User: The target is a Helicobacter glycosyl transferase family 1 domain-containing protein.

Target sequence: MNISNYYPEKGQEMVLRAYYASQACIPLVFVGSLNSGHTLDRLKALKRHQLDTKYGFKEVLFFYDIERAAVLELCKAATLFLHGSYGDYECFPMVLLESMQYGTPFICTPVGNARELHADLVAGDTDQMATKINAILGDPTYYHHISTQLHKSIHNFTYEKIILKLLENTQ

Starting nanobody sequence: QLQLVESGGGLVQAGGSMRLSCAASGSFSTPLSGWHRQAPGKQRELVAAIFVPIWSEDDSVKGRFTISRDNTKNTVYLQMNSLKVEDTAVYYCARYGKDPSWLAYWGQGTQVTVSS

In silico complex, binder last:
């Protein structure tokens, strides 16, 4: 199960396009709120009118207005995190914390210090993200290697600092 | 092999109600399930999804359709109320296998026809 969030930014469209351009067959799950309804409507329309037609049907599921505890349960079930954000800031450090704690791989845009954590997990565009999805999901040895490296990286941060960032962003 | 048995479809008048069932055989333990539909000449679309205990339905059916699961019967339901003619479609149950593949297992499809 692939998990992505949606904020009122264009990064979610890149995630959706990359998912369809990839060979992945496992579901893509978006988690967010109805307050980002324009983004949600855009994603649904893009899937229905362009991507299903061009690439064939893929499983895309949307969950909205769910409690933080339920979001954490979804994150524990994730195979791969996909995060598309533009700019130099990161608004979803929960994904990074879950990746480091459980060793779940992520692929994201060049935001914050993501390159310092793992440069191979940073994708600058749709095609790069699709290629990285294929590499991670298609090779269990590579998947395990990434997972181990991410779990090891948690030791490079103070535990208190990571928890404070998680609490700030889950509100 | 996992087998899915869908039931509950048929003909119903507009404004009526219907419940679809999707029973899975064997020891099938997955938190994720969904219902999809495909109207004639249209693409398959998601109707509702459940990741126990959370669930969500598409805006077009919100307030009218409810997805639920009975773990003791290994069955997923779609309760459809206030049915409209535009709800006429073949309804497909999807159940998703666990790690690592999360393979989708599809039911055979159940016709629902809503008459005016």

Model: Every structure and binding effect discussed here is a prediction, and none has been measured.

User: Numbering sequentially along each chain, the first mutant changes A to L at position 49, in the binder's CDR2. The alanine rests against target L61 and F63. Can I order it without worrying about losing binding?

Model: No, binding is predicted to drop. The mutant has no reliable pose, so its contacts are unknown. Leucine suits a hydrophobic surface in principle, but there may be room here only for something small. A49 stays.

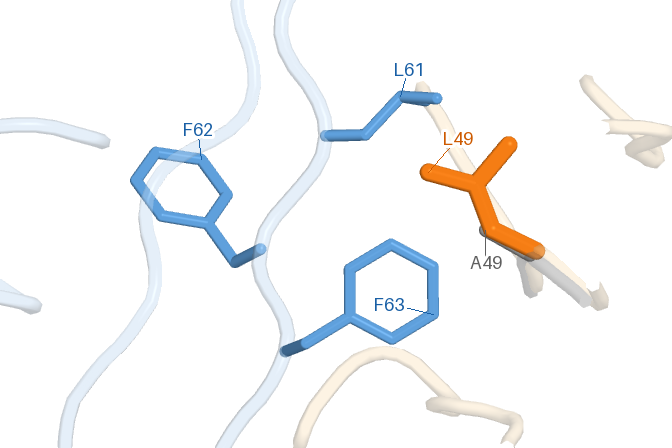
A to L at position 49, overlaid on the parent's pose near target L61, F62 and F63, with the old side chain gray, the new one orange and target residues blue. In every panel, a dashed line is a polar contact in that particular model; only those that persist from model to model count as bonds in the text.

User: Binder E57, in CDR2, hydrogen-bonds through its backbone to target Y64. What is your best estimate of whether E to W at position 57 strengthens, weakens or preserves binding?

Model: Weakens, by this estimate, and no dependable complex emerges. Tryptophan could make the same backbone bond, so that contact does not explain the result. The parent sequence keeps E57.

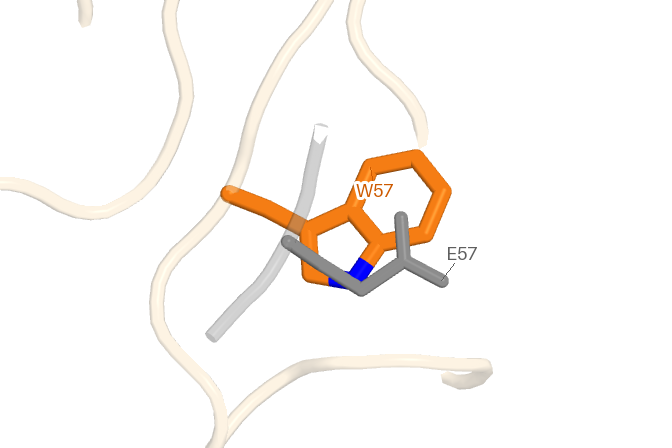
E to W at position 57, with no target residue close enough to draw.

User: In CDR3, Y96 lies against target P27 and E59 and hydrogen-bonds to the latter. Characterise the binding outcome of Y to K at position 96.

Model: Impaired binding is predicted, and the binder cannot be placed with confidence. Lysine might seem a natural partner for glutamate, but its flexible chain probably cannot replace a flat ring against proline. Y96 is retained.

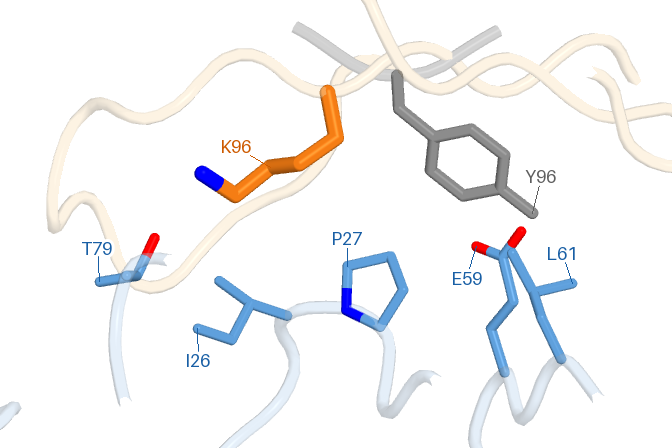
Y to K at position 96, near target I26, P27, E59, L61 and T79.

User: F51, in CDR2, contacts target F63 and the helix residues E73, L74 and A77. Does F to I at position 51 impair binding?

Model: Yes, predicted binding is impaired, and the pose is uncertain. Isoleucine is still hydrophobic, but it is shorter and branches near the backbone, so it may fail to span this patch. The edit is dropped.

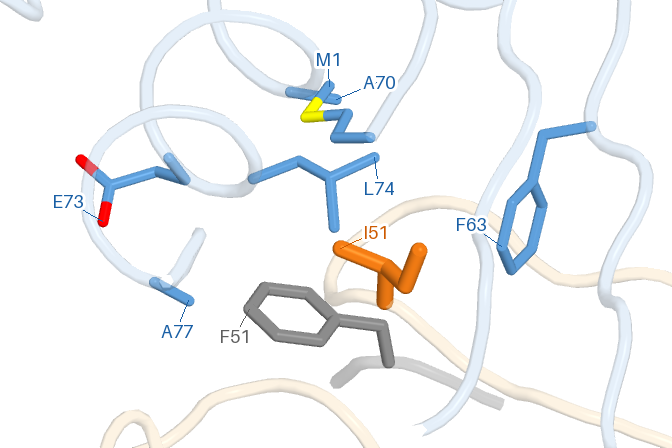
F to I at position 51, with target residues including F63, E73, L74 and A77.

User: Consider three CDR2 edits together: A to F at position 49, F to W at position 51 and S to W at position 56. All three original residues touch target F63, and the serine also hydrogen-bonds to the backbone of target F62. Can I order this without risking binding?

Model: No, binding is expected to fall sharply, with no trustworthy pose. Three enlarged side chains may overcrowd one patch, though no single edit can be blamed. The parent sequence is unchanged.

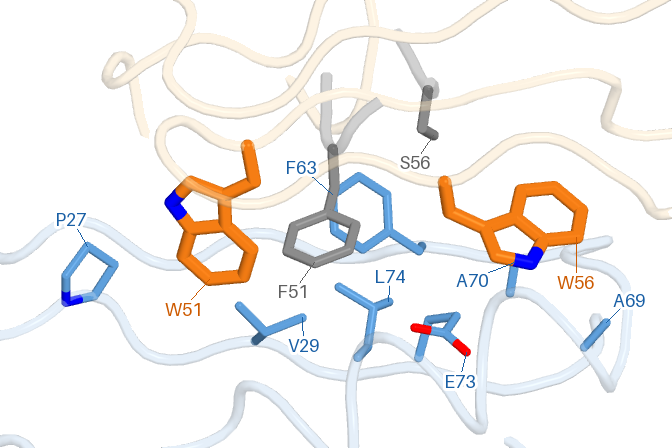
F to W at position 51 and S to W at position 56, with target residues including F63, A70, E73 and L74.

User: Another mutant combines L to Y at position 32 in CDR1, S to Y at position 56 in CDR2 and S to Y at position 101 in CDR3. Binder L32 touches target L61 and F63, S56 has the contacts just described, and S101 grazes target I26. Would you estimate that this strengthens, weakens or preserves binding?

Model: Strengthens, by this estimate. The pose shifts, and binder Y32 meets target P27 and E59, hydrogen-bonding to the glutamate. Y56 lies along the target strand from L61 to F63, while Y101 reaches target L137 and G138. Among other changes, binder D59 gains a salt bridge to target K44, and binder E45 loses one to target R48.

The tyrosines plausibly help by offering broad rings with polar tips, but their contributions cannot be separated here. This becomes the parent sequence.

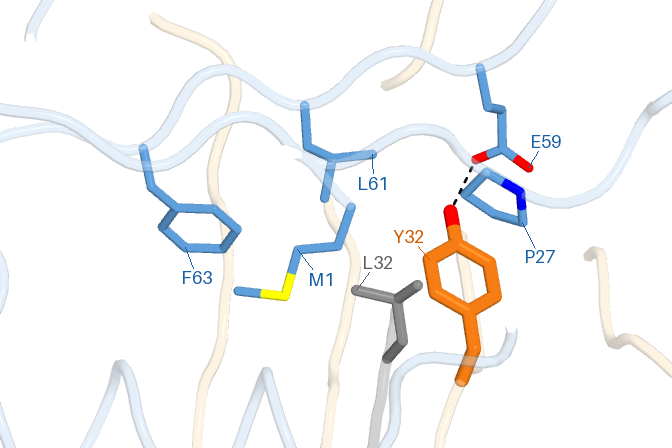
L to Y at position 32, near target M1, P27, E59, L61 and F63.

User: W55, in CDR2, only brushes target F63. Characterise the binding outcome of W to T at position 55.

Model: Improved binding is predicted. Threonine also just skims target F63, and a few contacts disappear elsewhere, including binder Y96 with target I26 and binder Y101 with target G138. The contacts do not explain the gain, though the large ring appears dispensable. T55 joins the parent sequence.

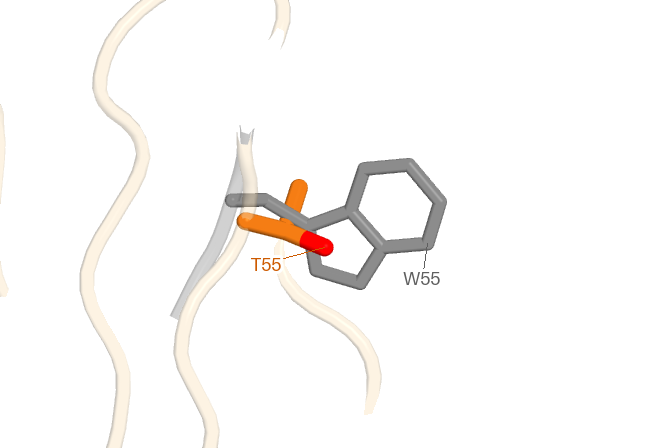
W to T at position 55, with no target residue near enough to show.

User: I54, in CDR2, now sits against target F63 and A70. Does I to Y at position 54 impair binding?

Model: Yes, severely in the prediction, and no credible pose remains. This position lies where a target strand meets a helix, a spot that may accept a compact hydrophobic group but not a long ring with a hydroxyl. I54 stays.

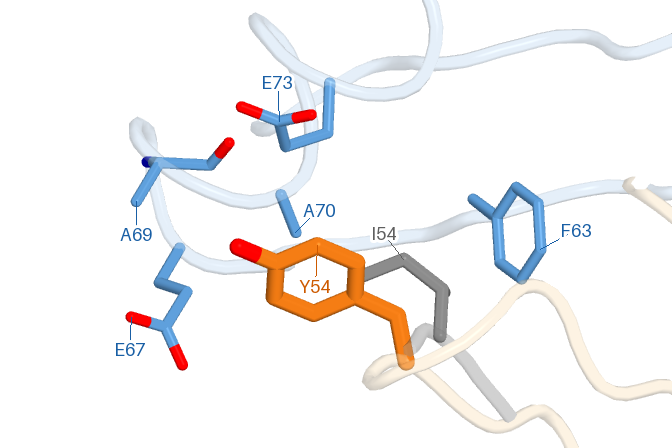
I to Y at position 54, near target F63, E67, A69, A70 and E73.

User: Take Y to L at position 32, F to L at position 51 and T to D at position 55 together. Binder Y32 engages target P27, E59 and L61, F51 touches target A77, and T55 grazes target F63. Can I order this without worrying about binding?

Model: No, a large drop is predicted, and the binder's placement is unresolved. Losing two aromatic rings and the tyrosine's hydrogen bond could be responsible, as could the added negative charge. None of these edits is carried forward.

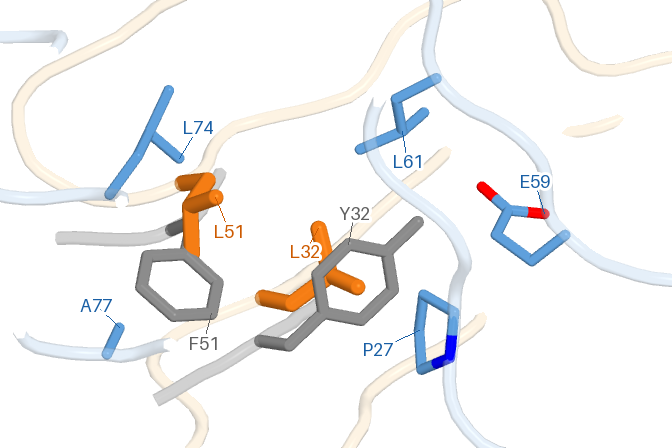
Y to L at position 32 and F to L at position 51, near target P27, E59, L61, L74 and A77.

User: In the current parent sequence, Y56 covers target L61, F62 and F63 and hydrogen-bonds to the F62 backbone. By your best estimate, does Y to M at position 56 strengthen, weaken or preserve binding?

Model: Weakens, by this estimate. Methionine still touches target L61 and F63 but loses both the packing and the bond at F62. Binder Q43 also loses its hydrogen bond to target T53, and binder L46 its contact with target E59. Hydrophobic contact alone seems a poorer match for this strand, so Y56 stays.

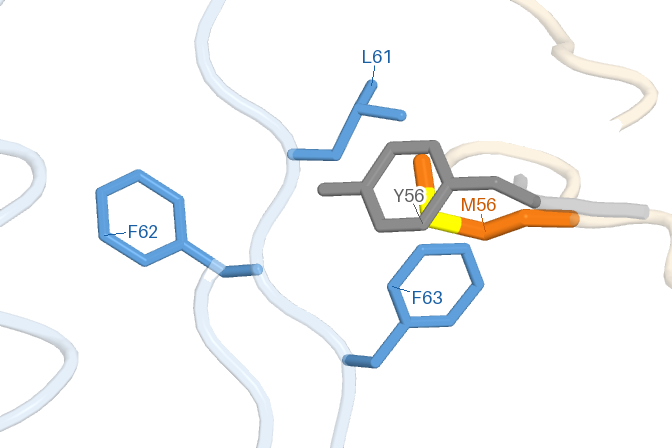
Y to M at position 56, beside target L61, F62 and F63.

User: Characterise the binding outcome of Y to I at position 56, replacing that same tyrosine on the target strand.

Model: Greatly impaired binding is predicted. Isoleucine touches target F62 and F63 but gives up L61 and the backbone bond. Elsewhere, binder H36 gains packing against target E59 as binder L46 loses it, and binder Y96 regains target I26. A short, branched side chain probably follows this strand less well than flexible methionine does. The edit is discarded.

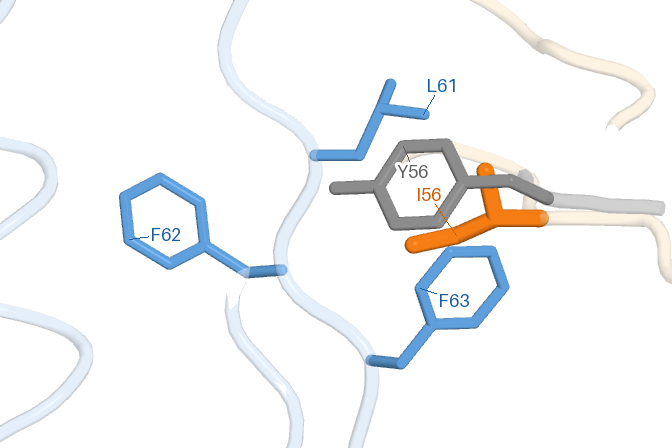
Y to I at position 56, beside target L61, F62 and F63.

User: Back in CDR1, Y32 rests on target P27, E59 and L61 and hydrogen-bonds to E59. Does Y to N at position 32 impair binding?

Model: Yes, modelled binding is much weaker, with no reliable pose. Asparagine can donate a hydrogen bond, but it likely lacks the reach and packing surface of tyrosine. Y32 is kept.

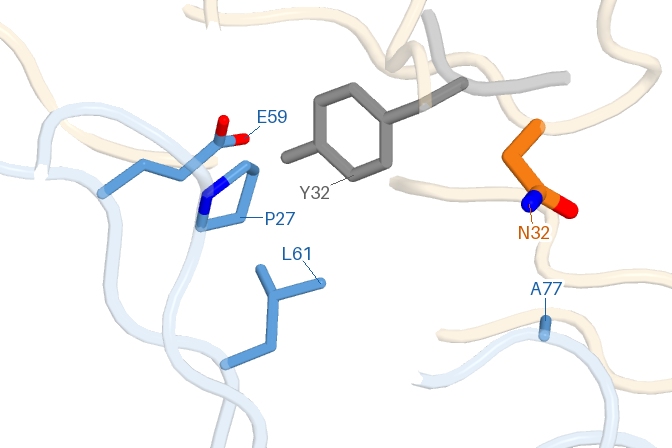
Y to N at position 32, near target P27, E59, L61 and A77.

User: Can I order Y to D at position 32, replacing the same partner of target E59, without worrying about losing binding?

Model: No, binding is expected to drop steeply, again without a dependable structure. Aspartate removes the ring and may repel target E59. Since neutral asparagine also fares badly, losing the tyrosine is probably damaging whatever the charge. The parent sequence stands.

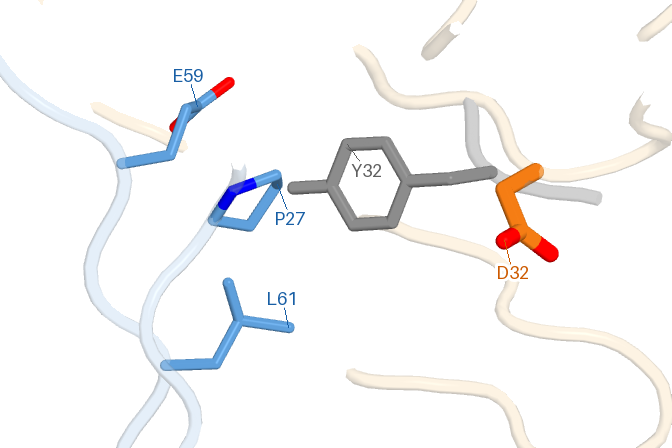
Y to D at position 32, near target P27, E59 and L61.

User: Y to F at position 56 removes only the hydroxyl from the residue lying on target L61 to F63. Could you estimate whether it strengthens, weakens or preserves binding?

Model: Weakens, by this estimate. The ring keeps target L61 and F63 but loses the F62 packing and backbone bond, and binder L46 parts from target E59. All three replacements of Y56 lack that bond, which suggests the hydroxyl helps anchor the ring. Tyrosine remains.

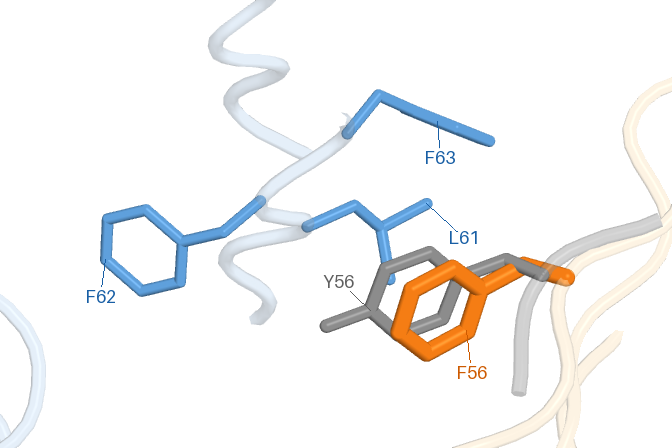
Y to F at position 56, beside target L61, F62 and F63.

User: W102, in CDR3, leans on target I26. Characterise the binding outcome of W to N at position 102.

Model: Improved binding is predicted. Asparagine itself only brushes target C25, but nearby binder P100 now forms backbone-to-backbone hydrogen bonds with target C25 and I26. At target E59, binder H36 gains packing while binder Y96 loses its hydrogen bond. Removing the bulky ring may let CDR3 settle against the target loop. N102 enters the parent sequence.

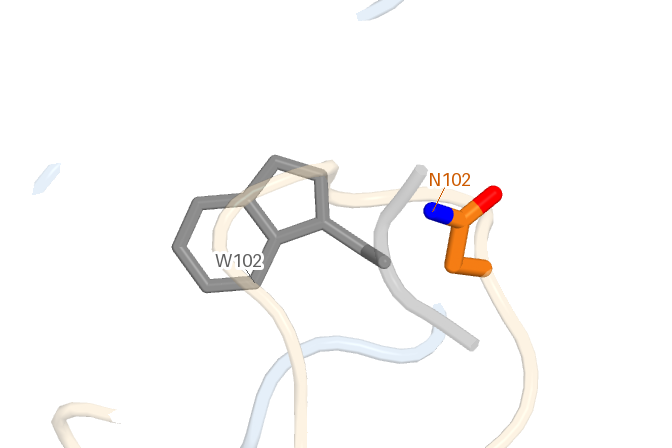
W to N at position 102, with the earlier binder overlaid on the new pose and no target residue close enough to draw.

User: Its CDR3 neighbour L103 makes only glancing contact with target C25. Does L to R at position 103 impair binding?

Model: Yes, binding is predicted to suffer. Arginine packs more fully against target C25 and binder F51 picks up target A77, while binder H36 loses its packing on target E59. The contacts give no clear explanation, although a charge beside this largely nonpolar loop could be costly. L103 stays.

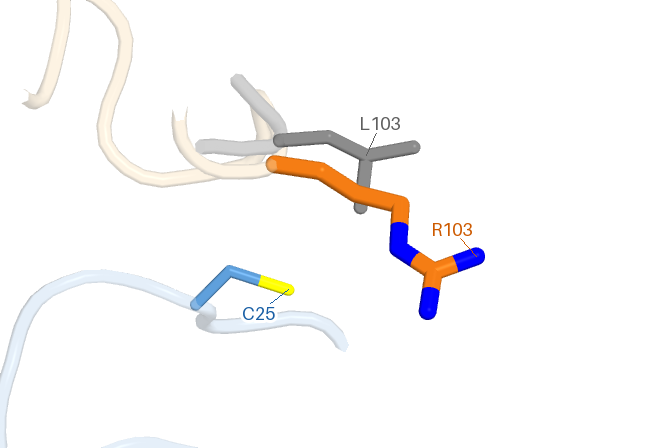
L to R at position 103, beside target C25.

User: Which design comes out best overall, and what does this target want from a binder?

Model: The best design is: QLQLVESGGGLVQAGGSMRLSCAASGSFSTPYSGWHRQAPGKQRELVAAIFVPITYEDDSVKGRFTISRDNTKNTVYLQMNSLKVEDTAVYYCARYGKDPYNLAYWGQGTQVTVSS

It carries L to Y at position 32, W to T at position 55, S to Y at positions 56 and 101, and W to N at position 102. Its predicted binding is far better than that of the starting sequence, and its interface is modelled with confidence.

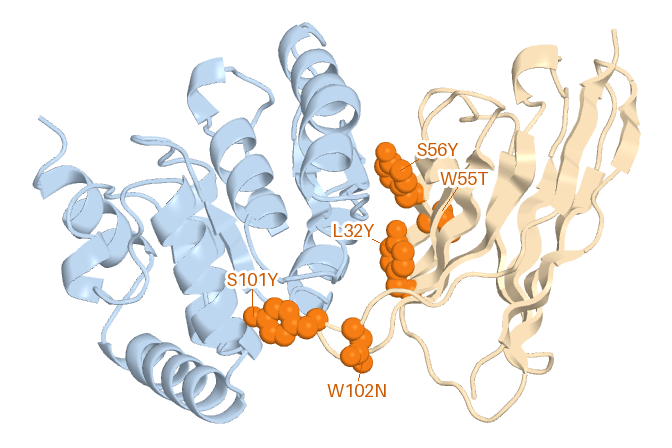
The whole final complex, with the target pale blue, the binder pale orange and side chains that differ from the start as orange spheres.

The predictions favor tyrosines that both pack and hydrogen-bond: binder Y32 at target P27, E59 and L61, and binder Y56 along target L61 to F63. Binder Y101 covers target Q23, A24, L137 and G138 and bonds to the backbone of N134 and G138, though it is never tested alone. They also favor keeping binder F51 and I54 on the hydrophobic patch around target F63 and L74, and binder Y96 against target P27 and E59. In the framework, acidic E45 and D59 pair with target R48 and K44, respectively.

At binder positions 55 and 102, smaller polar residues are preferred to tryptophan, in the latter case perhaps because the CDR3 backbone can then reach the target. The predictions argue against giving up the rings at 32, 51, 56 or 96, removing the hydroxyl at 56, adding bulk at 49, 54 or 57, and placing arginine at 103.